Side-chain changes in an antibody Fv against a WYL domain-containing protein

The target is a WYL domain-containing protein from Alphaproteobacteria, possibly a single domain of it: MLTTITNAIATQSRLSISYDPGMRIIEPHAIGYSKDGNILIRAYQTEGVSASGEHENWKLFRLDRLIVANDNGQHFDGPRPDYKKGDKAMKGGIIAEL

The starting antibody Fv has these heavy and light chains: VH: QVQLQESGAGLVKPSETLSLTCGVAGGSISGYWWSWIRQPPGKGLEWIGEINDDGITFYNPSLKSRVTISVDTSKSQFSLKLSSVTAADTAVYYCARVAFEGGGPPKMDYWGQGTLVTVSS VL: DIQMTQSPSILSASVGDRVTITCRASQSLFGLLAWYQQKPGKAPTLVIYDASNLQSGVPSRFSGTESGTEFTLTISSLQPDDFATYYCQQAESRLSTFGQGTKLEIK

The predicted pose of the binder on its target:
């Protein structure tokens, strides 16, 4: 699963993920460790369900709660306008980023 | 090429503080994490903890109450202090660089040669 | 806390043998496991990272695989230089954990 996410960041590929409460389409931008040592994924959600009601927006996903991640061959053009390198949620170290 | 070298006293009395320094040569201290690992004679490796150039630390929970790791970027050094030592703390102590290079999880790609610290009366 | 269990503790083998060392994790690591080689009196050296990626300069006879919570290091044709102790290390938790080691000895 990690390799799928890091490859998608490197190739700017969209992912279909299963993450409570259901399926989502995301544009992964960064993956890294929180200050507490958990692995987080910073991604822009373009489609799918949302527990918060924000069906298209930035999301922060936990890797240990992500059930399925599939590269469906769709690509995105680059970092979304609000994206910043050095994600402040990832103080435990960034594994990969745009 | 990056080279790491441990230094410090090889003999420490029980209840005192073990203190080691790792000198980093041939590369930048910034942009990496720096780790201490120990190995009691004839036994396996035990991760102690690590630090980055911003001073953010992670410590082995079993040692956390006795461990301080610090970094001095101006001297290209990082250090270990382990307080209240006992004979169980006798080990070879290694320093290592932890890199996130190549778009992967952290890996310990360069290690010091190790230094034996004996805790004895 | 993630527990890492290596097996066997000691493996006796001959030059040319295919050998397999196993590391089992108490929970899913998502491929976040490394393998280190340590020769007597020397520091460990990285062999495999991300469960299956060969570190630069490591011979192609070394390979790693993942199946669920079980990870393997395989040496396809054992050479004299390969007799050493091997450690797995999990990286899913930032609070790193090593396996207890597998000593690979000449038969």
């Amino acid at each position: 699963m990690l390799t799928t996410i890091t490859n998608a960041i490197a190739t700017q590929s969209r992912l279909s993920i299963s993450y409570d409460p259901g399926m989502r389409i995301i544009e992964p931008h960064a993956i890294g460790y929180s200050k507490d040592g958990n692995i987080l994924i910073r991604a822009y959600q373009t489609e799918g369900v949302s527990a918060s009601g924000e069906h298209e927006n930035w999301k922060l996903f936990r890797l240990d709660r992500l059930i399925v991640a599939n590269d469906n061959g769709q690509h995105f053009d680059g970092p979304r306008p609000d994206y910043k390198k050095g994600d402040k949620a990832m103080k435990g170290g960034i594994i990969a980023e745009l | 090429q990056v080279q790491l070298q441990e230094s410090g006293a090889g003999l420490v009395k029980p209840s005192e503080t073990l203190s080691l320094t790792c000198g980093v040569a041939g590369g930048s201290i910034s942009g990496y994490w720096w780790s201490w690992i120990r190995q009691p004679p004839g036994k396996g490796l035990e991760w102690i903890g690590e630090i980055n150039d911003d001073g953010i630390t992670f410590y082995n929970p079993s040692l956390k109450s006795r461990v301080t790791i610090s970094v001095d970027t101006s001297k290209s050094q990082f250090s270990l202090k382990l307080s209240s030592v006992t004979a169980a703390d006798t080990a070879v102590y290694y320093c290592a660089r932890v890199a996130f290079e190549g778009g992967g999880p952290p890996k310990m790609d360069y290690w010091g040669q190790g230094t034996l610290v004996t805790v004895s009366s | 806390d993630i527990q890492m269990t290596q097996s066997p503790s000691i493996l006796s083998a001959s030059v040319g043998d295919r050998v397999t060392i196993t590391c089992r994790a108490s929970q899913s690591l998502f491929g976040l496991l490394a393998w280190y080689q340590q020769k007597p009196g020397k520091a460990p050296t990285l062999v495999i990272y991300d469960a299956s990626n060969l570190q630069s300069g490591v011979p192609s006879r070394f390979s790693g695989t993942e199946s669920g919570t079980e990870f393997t290091l395989t040496i396809s044709s054992l050479q004299p230089d390969d007799f050493a102790t091997y450690y797995c290390q999990q990286a899913e938790s930032r609070l790193s954990t090593f396996g207890q080691g597998t000593k690979l000895e000449i038969k």

The Fv sits over target Tyr33, the loop from Lys35 to Gly37 and the stretch from Lys91 to Ile95, and reaches helical residues Leu2, Leu63 and Asp64. All structures and binding outcomes here are predictions, with no experimental measurements behind them. Numbering is sequential along each chain and follows no antibody scheme. Each variant is made from the best design so far, called the template.

The first variant changes light-chain arginine 94 to leucine. The arginine lies against target Tyr33 and Gly37 and hydrogen-bonds to the Gly92 backbone. In this binder, the change is a predicted setback for binding. No reliable binding pose emerges, possibly because leucine's side chain cannot supply that hydrogen bond.

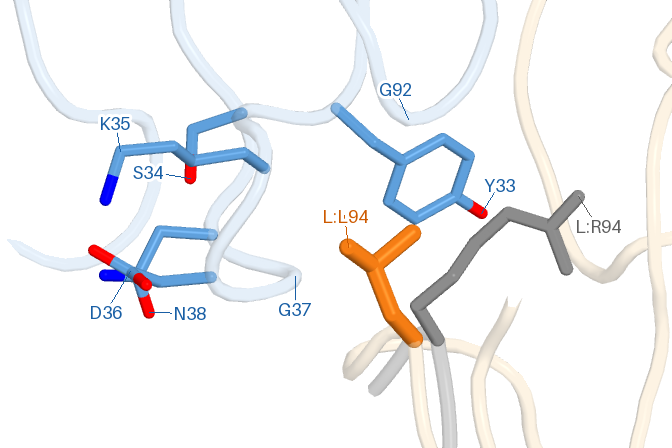
Light-chain arginine 94 (gray) to leucine (orange), overlaid on the template's pose, with target residues including Tyr33, Gly37 and Gly92 in blue. Only one of the repeated predictions is pictured each time, with dashes for its possible hydrogen bonds; the text goes by what most predictions agree on, which may be fewer bonds.

Heavy-chain proline 106, which rests on target Tyr33, is changed to asparagine. Compared with the template, this is predicted to reduce affinity. The variant's placement is uncertain, but a flexible polar residue probably suits the tyrosine less well than proline's nonpolar ring.

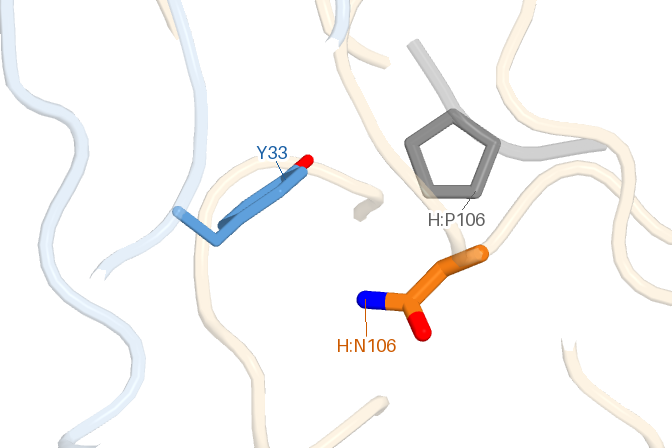
Heavy-chain proline 106 to asparagine, overlaid on the template's pose beside target Tyr33.

Changing heavy-chain tryptophan 33 to histidine shrinks the ring covering target Gly92. The variant's modelled affinity is lower than the template's. Its contacts are unresolved; histidine may cover too little of the backbone that glycine leaves exposed.

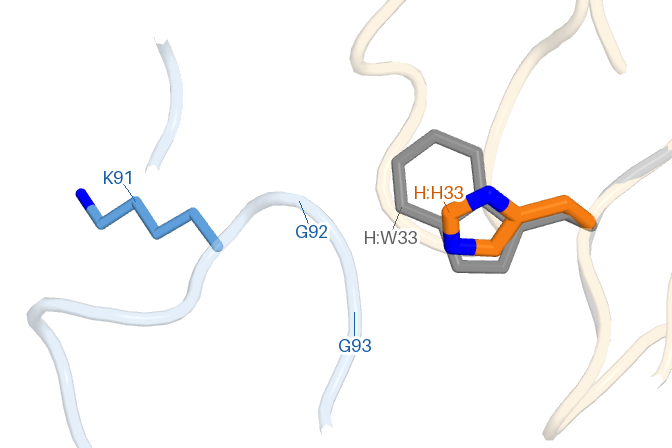
Heavy-chain tryptophan 33 to histidine, superimposed near target Lys91, Gly92 and Gly93.

Heavy-chain phenylalanine 100, nestled against target Tyr33, Gly93, Ile94 and Ile95, becomes isoleucine. Following this change, predicted binding is reduced. The model settles on no clear arrangement, and a branched side chain may fit poorly where a flat ring lay.

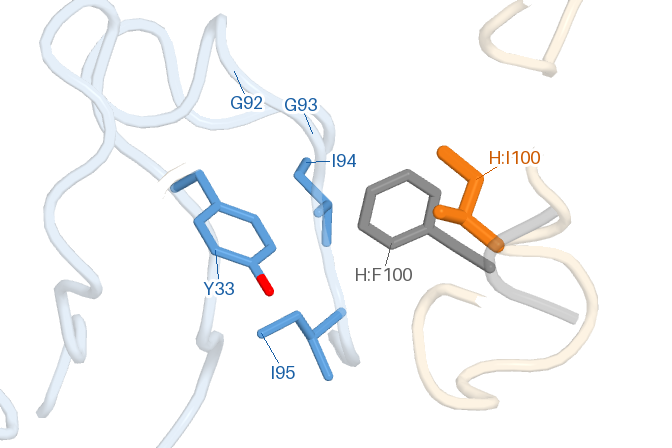
Heavy-chain phenylalanine 100 to isoleucine, superimposed near target Tyr33 and Gly92 to Ile95.

The next variant pairs heavy-chain proline 105 to aspartate with light-chain leucine 32 to alanine. Both original residues touch target Leu2. Together, the changes are a computed setback, with no dependable pose. Either a charge near the target leucine or the loss of nonpolar contact could be responsible.

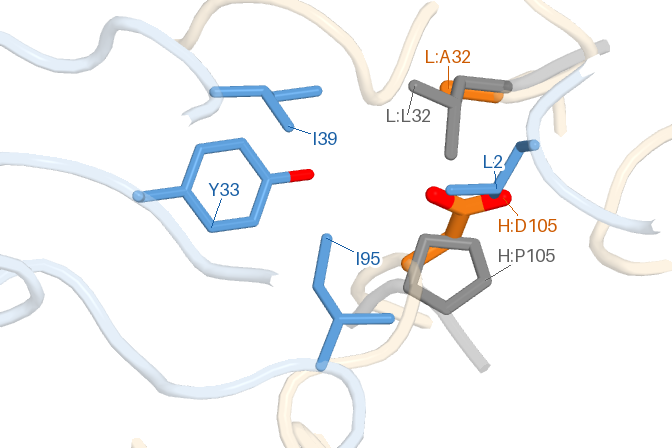
Heavy-chain proline 105 to aspartate and light-chain leucine 32 to alanine, superimposed near target Leu2, Tyr33, Ile39 and Ile95.

Heavy-chain glycine 102 to tryptophan alters a CDR-H3 position with no consistent target contact. Against the template, still the starting design, it is predicted to enhance affinity greatly. The tryptophan lies against target Thr6, Ile9 and Ala10 on a helix and Ala96 on a strand, and hydrogen-bonds to the Glu97 backbone. Light-chain Phe30 also gains contact with target Met1. The benefit likely comes from burying a previously unused, largely nonpolar patch. This variant becomes the template.

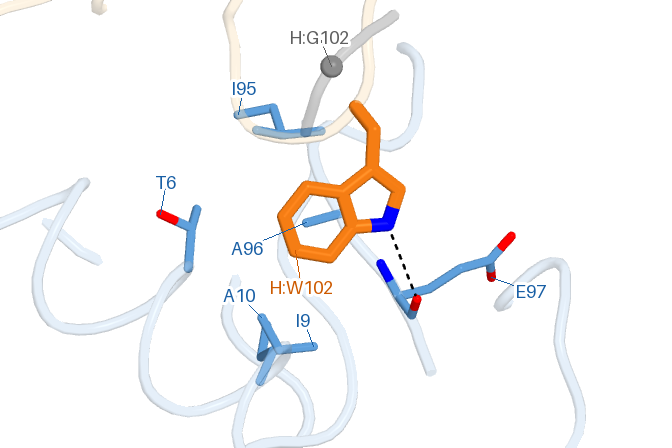
Heavy-chain glycine 102 to tryptophan, with target Thr6, Ile9, Ala10, Ala96 and Glu97.

Heavy-chain tryptophan 33, still over target Gly92, is now changed to phenylalanine. Expected affinity is far lower than the new template's, and the contacts cannot be assigned reliably. Since histidine also falls short, the position seems to need tryptophan's breadth beyond simple aromatic character.

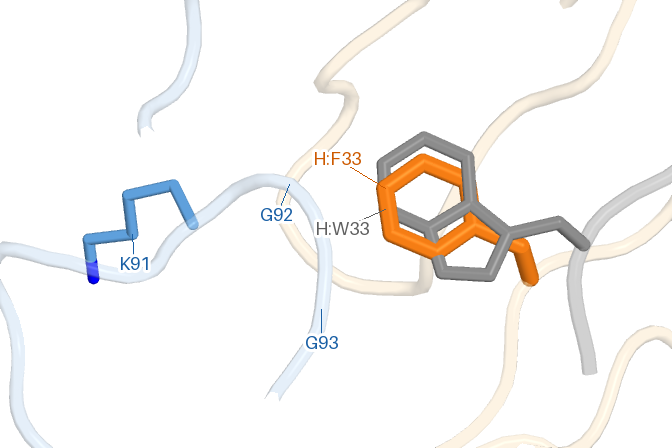
Heavy-chain tryptophan 33 to phenylalanine, with target Lys91, Gly92 and Gly93.

Heavy-chain phenylalanine 58 to aspartate replaces a ring spanning target Lys35, Asp36, Gly37 and Gly92. After this change, computed binding is sharply reduced. No trustworthy pose results, but aspartate plausibly gives up the flat contact while bringing negative charge near target Asp36.

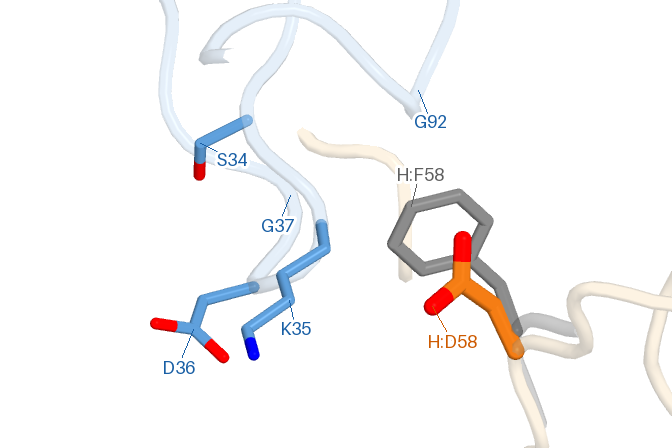
Heavy-chain phenylalanine 58 to aspartate, superimposed near target Ser34 to Gly37 and Gly92.

Another variant combines heavy-chain phenylalanine 58 to leucine with light-chain phenylalanine 30 to serine. The former ring covers those same target loops, and the latter meets target Met1, Leu63 and Asp64. The pair is a large predicted setback, leaving the binding geometry uncertain. Lost aromatic packing is a likely cause, though neither change can be singled out.

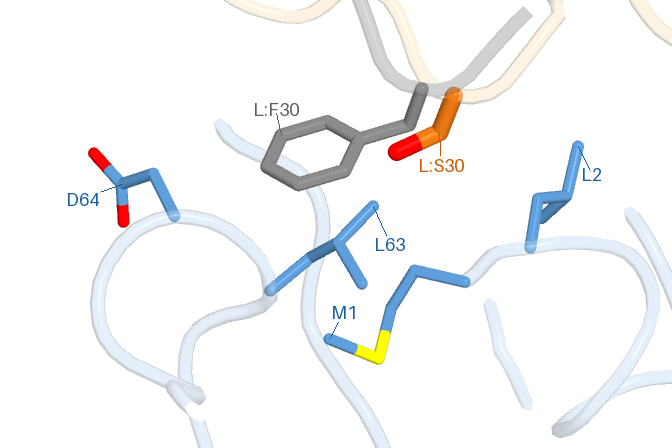
Light-chain phenylalanine 30 to serine, superimposed near target Met1, Leu2, Leu63 and Asp64.

Heavy-chain phenylalanine 100 to tyrosine comes with light-chain leucine 32 to isoleucine. The phenylalanine contacts target Tyr33 and Gly93 to Ile95, and the leucine contacts target Leu2. Relative to the template, these changes are predicted to reduce affinity greatly. With no clear pose, the cause stays open: the added hydroxyl may lack room, or the shifted branch may disturb packing.

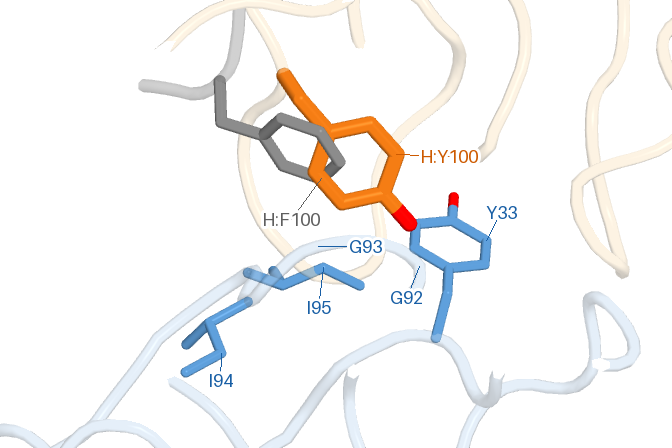
Heavy-chain phenylalanine 100 to tyrosine, superimposed near target Tyr33 and Gly92 to Ile95.

Heavy-chain phenylalanine 100, in that same niche beside target Tyr33, is next changed alone to arginine. Modelled affinity is far below the template's, and the complex is poorly defined. Burying a charge here is probably costly, and the isoleucine result also points to a preference for a flat nonpolar ring.

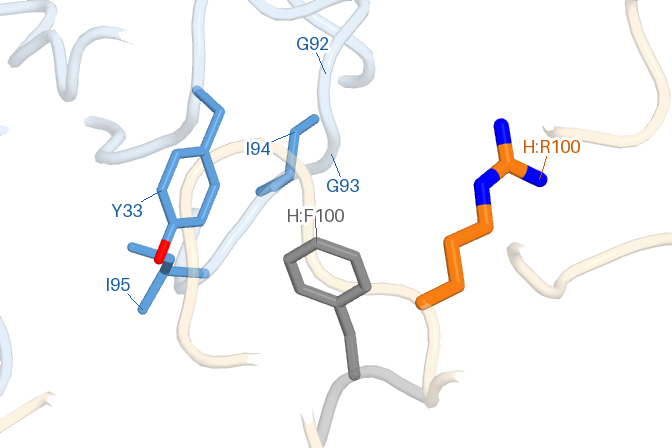
Heavy-chain phenylalanine 100 to arginine, superimposed near target Tyr33 and Gly92 to Ile95.

Heavy-chain proline 106 to serine is paired with light-chain serine 93 to glycine. The proline rests on target Tyr33, while the original serine only grazes target Tyr33 and Gly37. Following both changes, predicted binding falls steeply, with no settled pose. Losing the proline ring would fit the asparagine result, although glycine may also loosen CDR-L3.

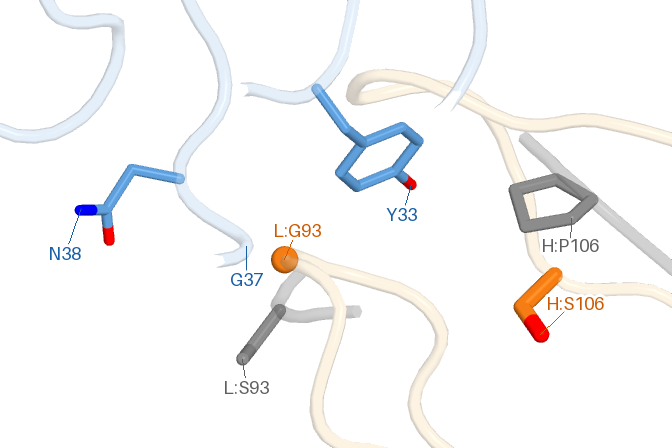
Heavy-chain proline 106 to serine and light-chain serine 93 to glycine, superimposed near target Tyr33, Gly37 and Asn38.

Heavy-chain glycine 104, which just brushes target Ile95, becomes histidine. In this binder, the change is a large predicted improvement. Histidine makes the same marginal contact, so the contacts do not explain the gain; an effect on loop shape is one possibility. The template now carries heavy-chain Trp102 and His104.

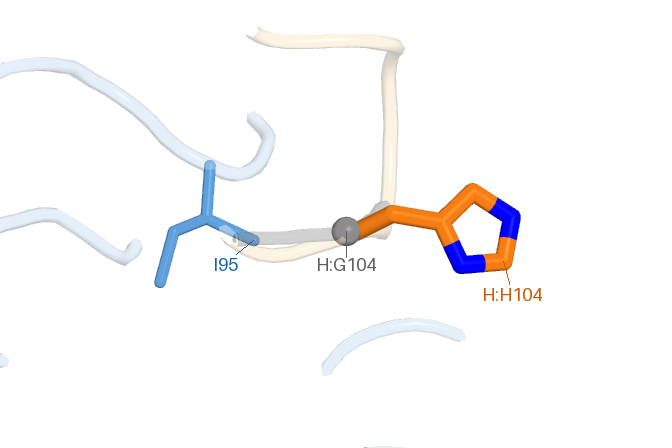
Heavy-chain glycine 104 to histidine, with target Ile95.

Heavy-chain asparagine 52 to isoleucine accompanies light-chain phenylalanine 30 to tryptophan. The asparagine scarcely reaches target Lys91, and the phenylalanine lies on target Met1, Leu63 and Asp64. Compared with the template, the pair is predicted to reduce affinity. The isoleucine meets target Gly92. The tryptophan touches target Met1, Ile5, Leu63, Leu66, Val68 and Ala69, with hydrogen bonds to the Leu2 and Leu63 backbones. Light-chain Glu92 also no longer sits near the like charge of target Asp64. These apparently favorable shifts do not explain the loss, which could stem from either change.

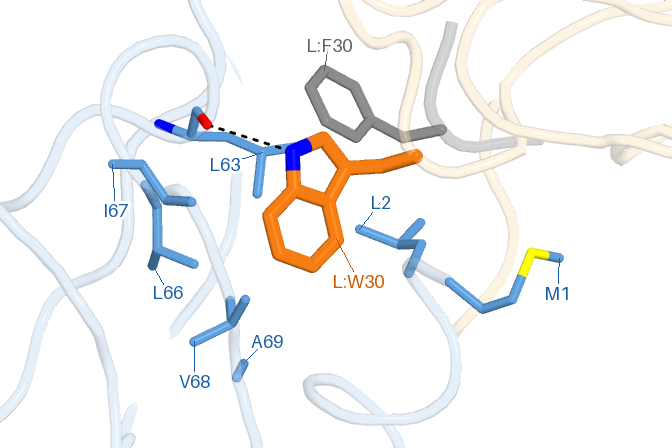
Light-chain phenylalanine 30 to tryptophan, with target Met1, Leu2, Leu63 and Leu66 to Ala69.

Light-chain alanine 91, whose backbone hydrogen-bonds to target Tyr33, is changed to threonine. The variant's computed affinity is about the same as the template's. The bond persists, presumably because it does not depend on the side chain, and light-chain Glu92 is again clear of target Asp64. The template is unchanged.

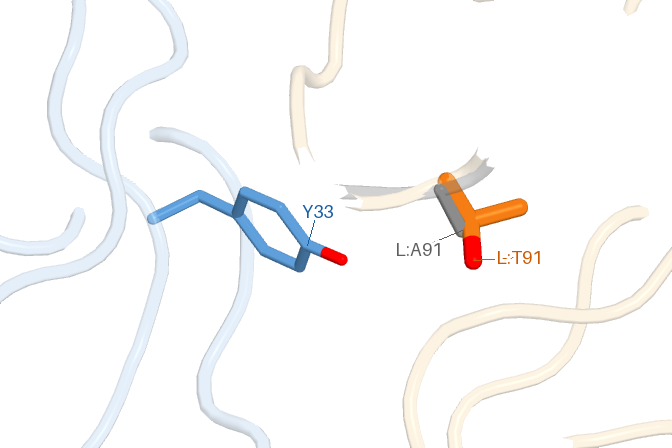
Light-chain alanine 91 to threonine, with target Tyr33.

Light-chain alanine 91 to threonine is then combined with light-chain glutamate 92 to phenylalanine. The alanine's backbone bonds to target Tyr33, and the glutamate lies near negatively charged target Asp64. Following these changes, predicted binding is essentially unaltered. The bond remains, and the phenylalanine contacts target Ile39 and Asp64, so removing the charge repulsion seems to matter little. The template again stands.

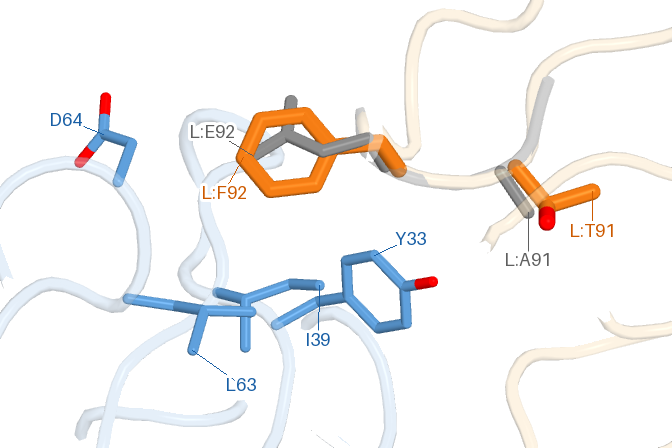
Light-chain alanine 91 to threonine and glutamate 92 to phenylalanine, with target Tyr33, Ile39, Leu63 and Asp64.

Heavy-chain proline 105 to glycine is combined with light-chain alanine 91 to threonine. The proline touches target Leu2, and the alanine bonds through its backbone to target Tyr33. Introduced together, they are a predicted improvement for binding. The glycine skims target Tyr33 and Ile95, and the threonine keeps the bond. Heavy-chain Ile56 loses contact with target Lys91, and light-chain Glu92 is no longer close to target Asp64. Because threonine alone is neutral, the glycine probably drives the gain, alone or in concert with it. The contacts offer no clear reason, though glycine may let CDR-H3 settle more comfortably. Both changes are kept.

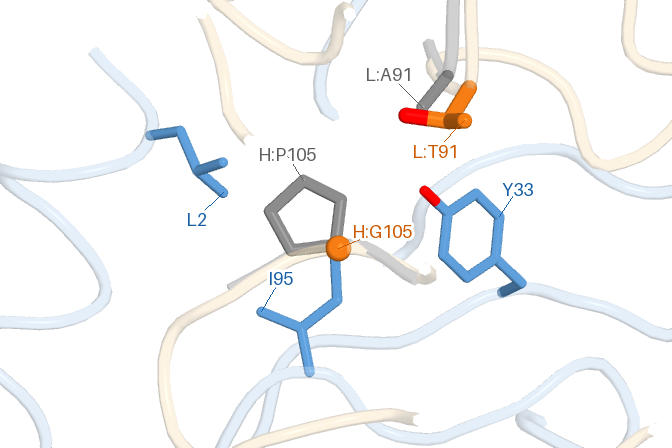
Heavy-chain proline 105 to glycine and light-chain alanine 91 to threonine, with target Leu2, Tyr33 and Ile95.

The best design overall carries heavy-chain Trp102, His104 and Gly105 with light-chain Thr91. It is predicted to bind far better than the start, and its interface is modelled with confidence.

Its sequence is: VH: QVQLQESGAGLVKPSETLSLTCGVAGGSISGYWWSWIRQPPGKGLEWIGEINDDGITFYNPSLKSRVTISVDTSKSQFSLKLSSVTAADTAVYYCARVAFEWGHGPKMDYWGQGTLVTVSS VL: DIQMTQSPSILSASVGDRVTITCRASQSLFGLLAWYQQKPGKAPTLVIYDASNLQSGVPSRFSGTESGTEFTLTISSLQPDDFATYYCQQTESRLSTFGQGTKLEIK

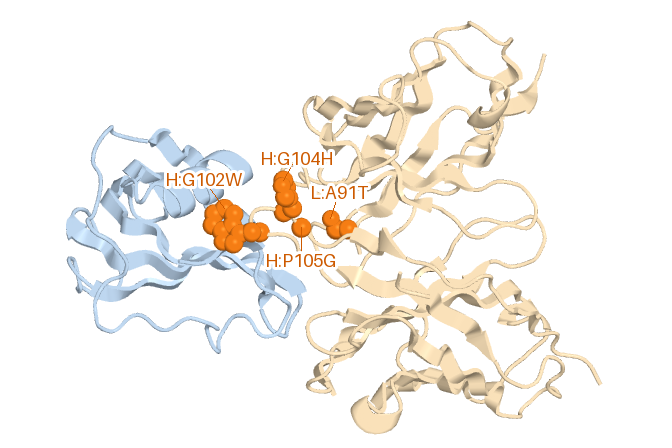
The final complex, with the target pale blue, the binder pale orange and side chains that differ from the start as orange spheres.

The predictions favor a binder that lays aromatic rings over this target's glycine-bearing loops: heavy-chain Trp33 on target Lys91 and Gly92, heavy-chain Phe58 across target Lys35 to Gly37, and heavy-chain Phe100 against target Tyr33 and Gly93 to Ile95. They strongly favor heavy-chain Trp102, reaching target Ile9, Ala10 and Ala96 and bonding to the Glu97 backbone. In the same loop, heavy-chain Gly103 makes a backbone bond with target Ile95, and heavy-chain His104 and probably Gly105 help despite little contact.

Around target Tyr33, the predictions favor heavy-chain Pro106, the backbone bond from light-chain position 91, and light-chain Arg94, which also bonds to the target backbone at Gly37 and Gly92. Light-chain positions 91 and 92 tolerate the changes tried. Light-chain Phe30 and Leu32 provide nonpolar cover for target Leu63 and Leu2, though neither is tested alone. The predictions argue against shrinking the central aromatic rings, replacing them with charges, making heavy-chain position 106 polar, trading light-chain Arg94 for leucine, or assuming that more contacts mean higher predicted affinity.